# Design review of an antibody Fv against a PemK/MazF family toxin

A glutamate on a helix, flanked by an aspartate and a valine, marks the site this antibody Fv addresses on a type II toxin-antitoxin PemK/MazF family toxin from Bacillaceae. The site is acidic and also takes in the loop leading into that helix and a nearby strand.

Target sequence: MIKEKMTESMITSVLGTKRSCKRFMSPDKRVKLARDRANADQGEFFFAKAKMSNGDVIPRPVFIIGKNEDSNDTEDVIVCSCTKSPARTLYDVEVQLKKKTSVRTNKIYTIHRDQMVFKINHNLPDEVIDSIIEKATQSVQKDPR

Starting Fv: VH: QVQLQESGPGLVKPSETLSLTCTVSGFSVSSYTLHWVRQAPGKGLEWLGVITYKGNTYYNTPFTSRLTISVDTSKNQFSLKLSSVTAADTAVYYCARSSPKNSDHWGQGTLVTVSS VL: EIVLTQSPDFQSVTPKEKVTITCRASQSVLRFLHWYQQKPDQSPKLLIKHASTLESGIPSRFSGSGSGTDFTLTINSLEAEDAATYYCQQYYTYPLTFGQGTKLEIK

Computed backbone of the complex, before any changes:
């Protein structure tokens, strides 16, 4: 699975430990990462250091649901967690990235942009991206009951 | 209030470039994902391609070498260019905006005939 | 590329009858499928979005169901104005694709 098959060098780079691979990032890769972090915006996927419910920090895919529109709020992003497990709940949306991935649209939290390790490229249709965002919006709508 | 209108020549000679413009009102072309779809006379709908609100383009496989979709934000228009046309490109061409939350909107369509 | 195959290609139907049109995808599109209606000399009109959600302004006699590879459009108690060609469309992945269409005529 994508997050289980994350290479040791990527994990070392994410966690900041000195391992044999990727401990030196080329100038071009550092510029790209800094730009991707700064420009991260609604509808994008990243691998990020994410805090689990048990407090552990592990790398995992996240989906950006927050808008990057406020010059006074530039350090954090609002995300949904992703998993390789099949969709289980009403708010899980399955999509095809490199592998089938479930976006858990009701598992919403904030991360610092420095927690993002790399941008996950995709060719998902924008209507799919919009459907994920809509589902996340519905998960926090005022309960009409 | 949301409207899309196709415009361009109705007749194009074989081997030339078909060029169409979609003029929109009630929204900004830079804020929505916009599609071109065509329909040959008596045939079904064929998706040609899209330009996303982020400016990325994706084209249907048969058209990847011939099709260009672009946007002009200053005129609130987006356009289609299809090079090296043949009679098989004769069709009604539609521009469209779609959204999972909002109503779908299509232009009225414009017939383009490829003939000598 | 995901191929959508509709059935039937053509159907002549008596008013007030129930009509069922199917759409089969060559691979799963989950629920990312729309149904369109196109009357002669008109632009396509969205009927059903996301497999089963009725678009605003569409009569309740239209309904959609299915997920994965098998989808159904149902018209309960067909009206004369429903004479049209119906298309399914997947938006799960690029390129977007349409079914070949199902033409309904009223006897």

Every structure and change in binding described here is a computed prediction, and none has been measured. Binder residues carry H: for the heavy chain or L: for the light chain, and target residues have no prefix. Numbering is sequential along each chain and follows no antibody scheme.

In the starting model, that glutamate, Glu127, hydrogen-bonds to L:His34, while Asp126 hydrogen-bonds to H:Thr33. The light chain also covers Pro125 in the loop, Val128 in the helix, and Glu94 and Gln96 in the strand. Each mutant is made from the running best and compared with it.

1. The swap L:L30Q, in CDR-L1, replaces a leucine that rests against Glu94. With it introduced, the predicted verdict for binding is improvement. The glutamine keeps that contact and adds a hydrogen bond to the Glu94 backbone. L:Tyr92 leaves Gln96 to bond to the same backbone, while L:Phe32 reaches Ser131 and L:Tyr94 reaches Asn123. An amide probably suits this strand because it can pair with backbone groups that leucine can only cover. The mutant becomes the running best.

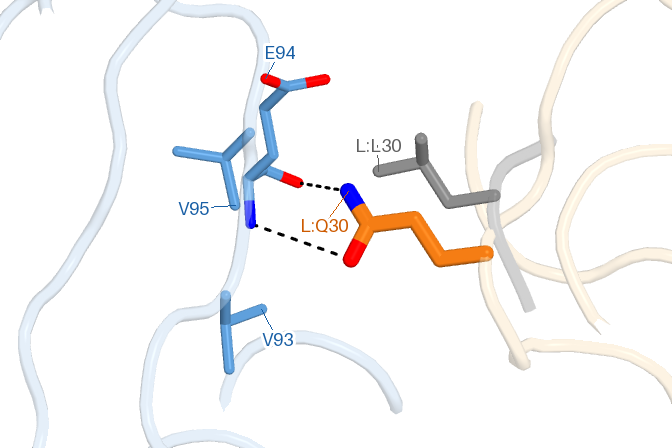
L:L30Q beside Val93, Glu94 and Val95, with the old side chain in gray, the new one in orange and target residues in blue. Throughout, dashed lines are the polar contacts of just the one model drawn; the discussion ignores those that don't recur across predictions.

2. This mutant combines H:V29I in CDR-H1, H:S98V and H:K101S in CDR-H3, and L:Y91A in CDR-L3. Beforehand, H:Val29 has no lasting target contact, H:Ser98 grazes Glu127, H:Lys101 forms a salt bridge with Glu134, and L:Tyr91 lies against Glu127. Engagement with the target is predicted to strengthen. H:Ile29 and H:Val98 make no stable contact, H:Ser101 gives up the salt bridge and just brushes Asp130, and L:Ala91 still meets Glu127. That glutamate gains packing from L:Phe32 and L:His34 and a hydrogen bond from L:His50. Removing the tyrosine ring may let these neighbours close in, but no swap can be credited alone. All four are carried forward.

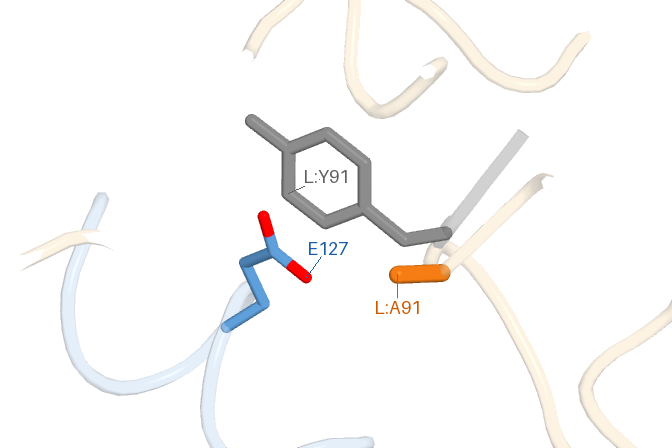
L:Y91A beside the target's Glu127.

3. H:N56S shortens a CDR-H2 asparagine that has no settled contact with the target. The mutant shows essentially unchanged binding in the prediction. Serine makes no lasting contact either, which probably explains why the exchange matters so little. The running best keeps H:Asn56.

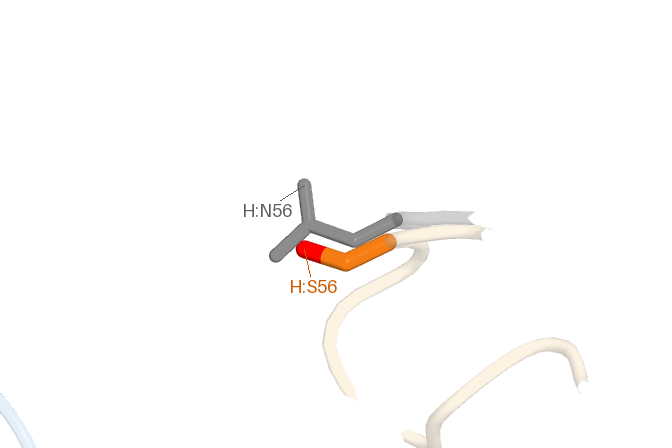
H:N56S, with no target residue near enough to be drawn.

4. H:T33L, in CDR-H1, replaces the threonine that both touches Asp126 and hydrogen-bonds to it. Predicted affinity for the target worsens. Leucine still lies against Asp126 but cannot make the bond, and packing is also lost between H:Tyr53 and Asp126 and between L:His50 and Glu127. The likely cost is a larger, nonpolar group where the aspartate had a hydroxyl partner. The swap is dropped.

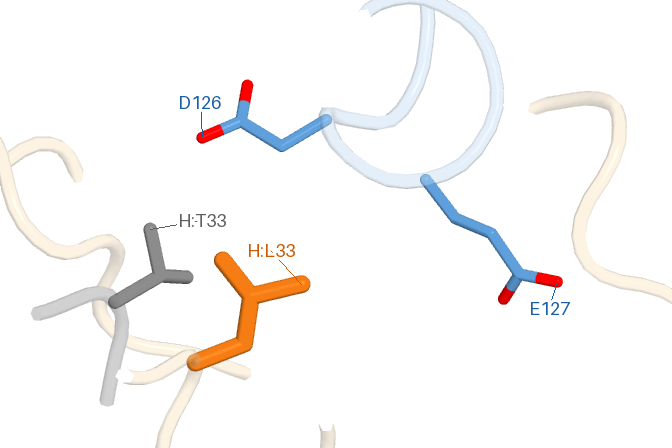
H:T33L beside the target's Asp126 and Glu127.

5. H:Y58D, in CDR-H2, puts an aspartate in place of a tyrosine that leans on Asn123. If this swap is made, the computed result is a large improvement in binding. H:Asp58 hydrogen-bonds to Asn123, as the backbone of H:Thr57 now does too. H:Lys54 comes against Glu44 and H:Pro100 against Asp126, while L:His34 loses its packing with Glu127 and L:Leu96 its packing with Pro125. The short polar side chain plausibly lets CDR-H2 settle closer, and an asparagine amide can partner a carboxylate even within an acidic site. This mutant is the new running best.

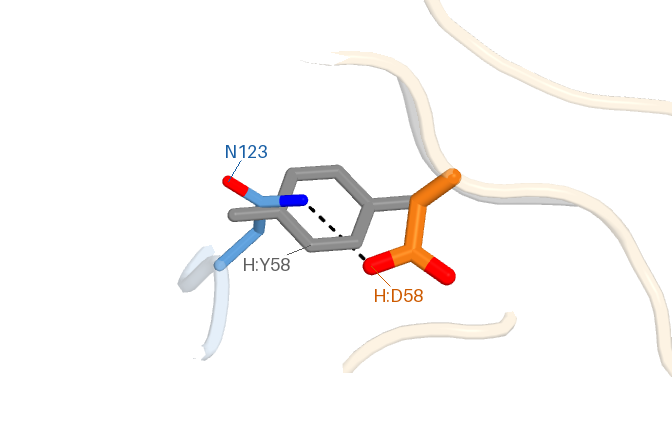
H:Y58D beside the target's Asn123, with the old binder laid onto the new pose.

6. L:F32V in CDR-L1 comes with L:Y92R, L:Y94H and L:L96N in CDR-L3. In the running best, L:Phe32 covers Glu127, Val128 and Ser131, L:Tyr92 bonds to the Glu94 backbone, L:Tyr94 lies along Asn123, Leu124 and Pro125, and L:Leu96 skims Pro125. The mutant's modelled engagement fades sharply, and the Fv adopts a different pose. L:Val32 meets Glu69 and Asp70, and L:Arg92 forms a salt bridge with Asp41 and bonds to the Asn68 backbone. L:His94 rests against Arg35 and Ala38 and bonds through its backbone to Asn39, and both it and L:Asn96 bond to Ser71 and Asn72. Replacing three large aromatic side chains together probably removes the support for the original pose, though their shares cannot be separated here. None of the swaps is kept.

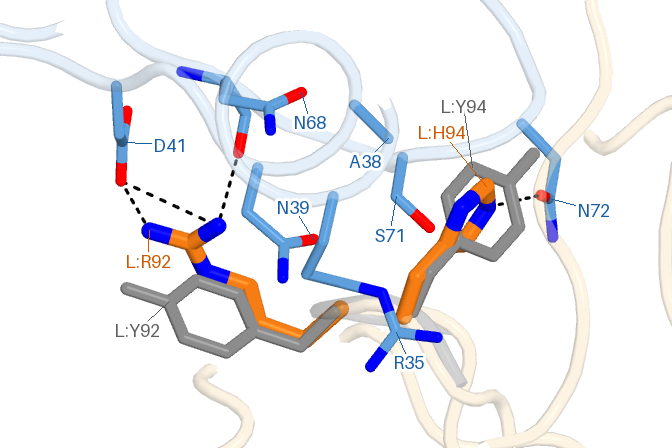
L:Y94H and L:Y92R among the target's Arg35, Ala38, Asn39, Asp41, Asn68, Ser71 and Asn72, with the old binder laid onto the new pose.

7. H:N56S returns, now in a design where the asparagine lightly brushes Asn123. The mutant shows about the same predicted binding. Serine's contact with Asn123 is equally faint, suggesting that the position remains peripheral. The running best stands.

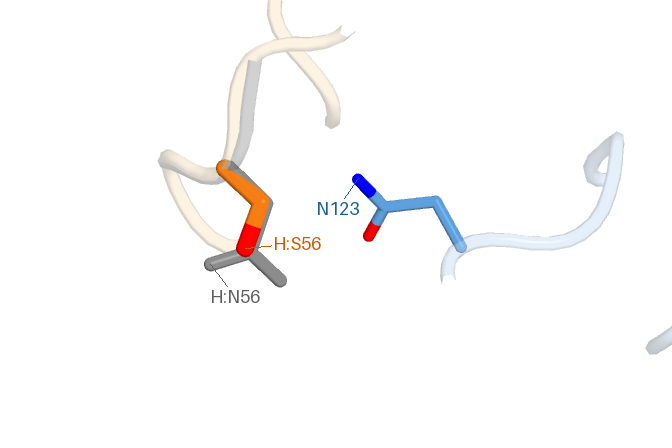
H:N56S near the target's Asn123.

8. L:Y94T, in CDR-L3, exchanges the tyrosine spanning Asn123, Leu124 and Pro125 for a small, branched residue. Computed affinity falls steeply. Threonine hydrogen-bonds to the Asn123 backbone but loses the packing along the loop. H:Asp58 gains packing with Asn123, yet H:Lys54 no longer rests on Glu44 and the H:Thr57 backbone bond to Asn123 disappears. The new hydrogen bond apparently cannot replace the ring's broad surface. L:Tyr94 stays.

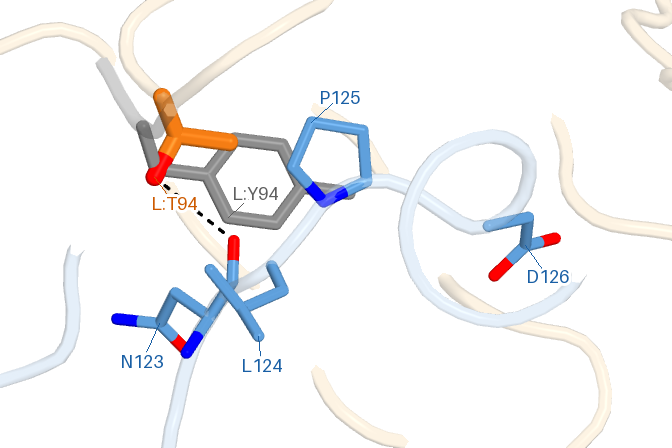
L:Y94T beside the target's Asn123, Leu124, Pro125 and Asp126.

9. This mutant joins H:Y53W in CDR-H2, H:P100N in CDR-H3, L:H50R in CDR-L2 and L:Y92H in CDR-L3. Of the old residues, H:Tyr53 touches Asp126, H:Pro100 touches Asp126 and Glu127, L:His50 bonds to Glu127, and L:Tyr92 bonds to the Glu94 backbone. With all four introduced, the predicted verdict is impaired binding. H:Trp53 finds no stable contact, H:Asn100 shifts to Asp130, and H:Lys54 loses its packing with Glu44. L:Arg50 forms salt bridges with Glu127 and Glu134, L:His92 retains the backbone bond, and the light chain gains packing at Val93, Glu94 and Glu127. Uncovering Asp126 may outweigh the added charge pairs, but no single swap can be blamed. The set is discarded.

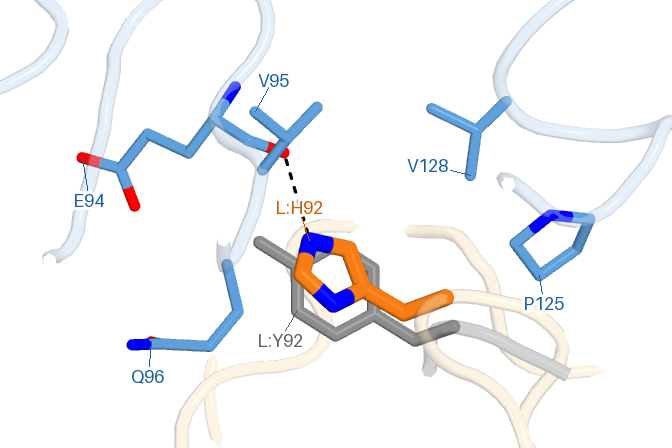
L:Y92H among the target's Glu94, Val95, Gln96, Pro125 and Val128.

10. L:Y92F removes the hydroxyl from the CDR-L3 tyrosine that bonds to the Glu94 backbone. Engagement with the target is expected to remain steady. Phenylalanine loses the bond and settles against Val95, while H:Pro100 loses contact with Asp126. Either the bond contributes little or the new packing makes up for it. The running best retains the tyrosine.

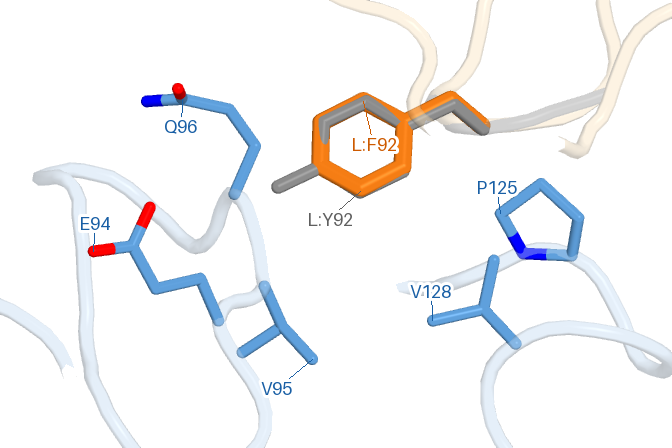
L:Y92F among the target's Glu94, Val95, Gln96, Pro125 and Val128.

11. L:Y94V places a small hydrophobic residue where the tyrosine covers Asn123, Leu124 and Pro125. The mutant shows greatly reduced binding in the model. Valine reaches Asn123 and Pro125 but misses Leu124. The bonds from H:Thr57 and H:Asp58 to Asn123 vanish, as does the packing of H:Lys54 against Glu44, although L:His34 and L:Leu96 regain packing with Glu127 and Pro125 respectively. Hydrophobic character without the tyrosine's reach seems insufficient, and the swap is not kept.

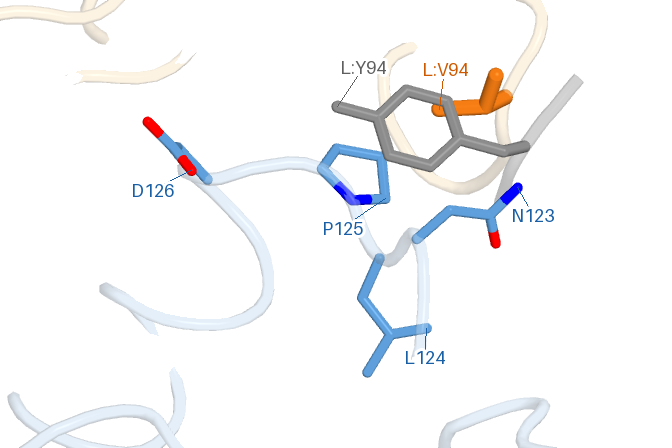
L:Y94V beside the target's Asn123, Leu124, Pro125 and Asp126.

12. L:Y94H, this time alone, substitutes a smaller, more polar ring for the tyrosine on the same loop. Predicted affinity is far lower. Histidine touches Asn123 and Pro125 and bonds to the Asn123 backbone, but it too misses Leu124. L:Leu96 gains packing with Pro125, while H:Tyr53 loses it with Asp126, H:Lys54 loses it with Glu44, and the H:Thr57 bond breaks. Together with the threonine and valine mutants, this suggests that the full tyrosine both covers the loop and helps keep CDR-H2 seated. The running best is unchanged.

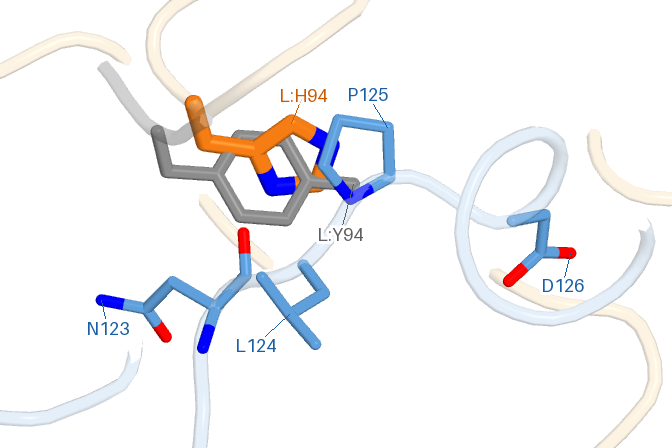
L:Y94H beside the target's Asn123, Leu124, Pro125 and Asp126.

13. H:T57N changes the CDR-H2 threonine whose backbone bonds to Asn123. If it is introduced, the prediction is no real change in binding. Asparagine preserves the bond, and L:Tyr92 picks up a contact with Gln96. The swap is probably tolerated because the interaction runs through the main chain. It is not carried forward.

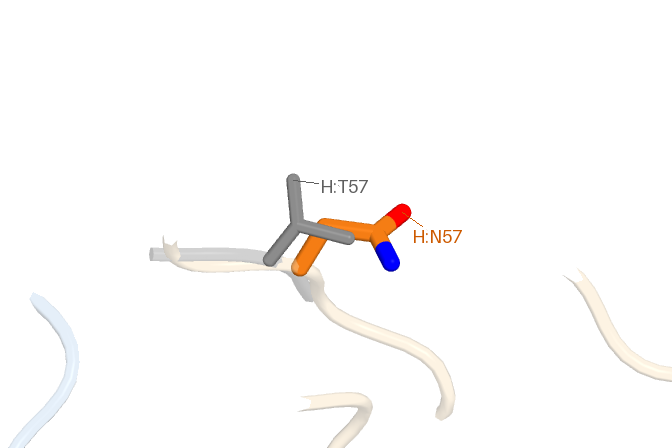
H:T57N, with no target residue near enough to be drawn.

14. L:F32K, in CDR-L1, puts a lysine where phenylalanine lies across Glu127, Val128 and Ser131. Predicted engagement weakens severely. The mutant cannot be placed on the target reliably, so there are no new contacts to explain the result. One possibility is that a flexible, charged chain cannot replace a flat ring on this helix, even with acidic residues nearby. L:Phe32 is retained.

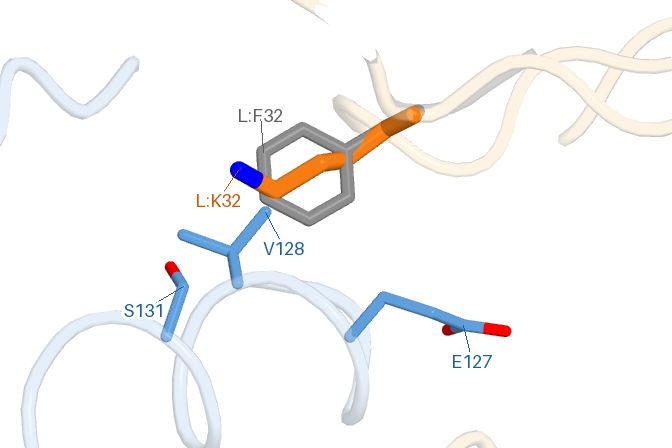
L:F32K beside the target's Glu127, Val128 and Ser131.

The best design overall is mutant 5, which carries H:V29I, H:Y58D, H:S98V, H:K101S, L:L30Q and L:Y91A. It is predicted to bind far better than the starting Fv, and its interface is modelled with confidence.

Final Fv: VH: QVQLQESGPGLVKPSETLSLTCTVSGFSISSYTLHWVRQAPGKGLEWLGVITYKGNTDYNTPFTSRLTISVDTSKNQFSLKLSSVTAADTAVYYCARVSPSNSDHWGQGTLVTVSS VL: EIVLTQSPDFQSVTPKEKVTITCRASQSVQRFLHWYQQKPDQSPKLLIKHASTLESGIPSRFSGSGSGTDFTLTINSLEAEDAATYYCQQAYTYPLTFGQGTKLEIK

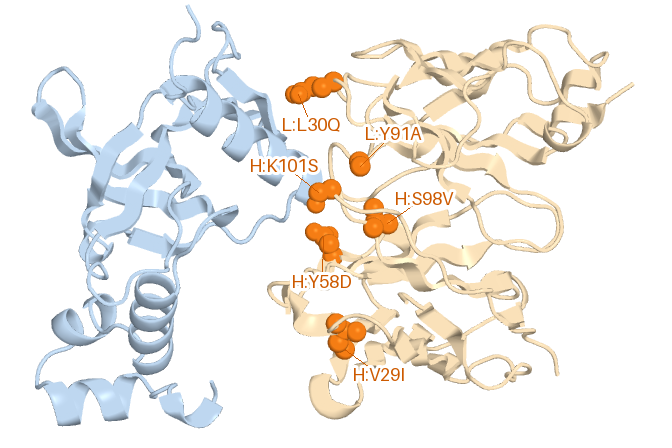
The whole final complex, with the target in pale blue, the binder in pale orange and the side chains that differ from the start as orange spheres.

The predictions favor a binder that combines broad aromatic packing with well-placed polar partners. The aromatic anchors are L:Tyr94, along Asn123 to Pro125, and L:Phe32, on the helix. Among the polar partners, H:Asp58 at Asn123 gives a large predicted gain over tyrosine, while H:Thr33 at Asp126 and L:Gln30 at the Glu94 backbone are each preferred to leucine. The best model also has H:Tyr53 and H:Pro100 covering Asp126, H:Lys54 pairing with Glu44 and the Gln42 backbone, and L:His34 and L:His50 bonding to Glu127 beside the small L:Ala91, though none of these is tested alone. There is room for serine at H:56, asparagine at H:57 and phenylalanine at L:92. The predictions argue against smaller residues at L:94, lysine at L:32, leucine at H:33 and replacing the light-chain aromatics together. Acidic as the site is, no mutant that introduces lysine or arginine is predicted to bind better, so positive charge should not come at the expense of packing.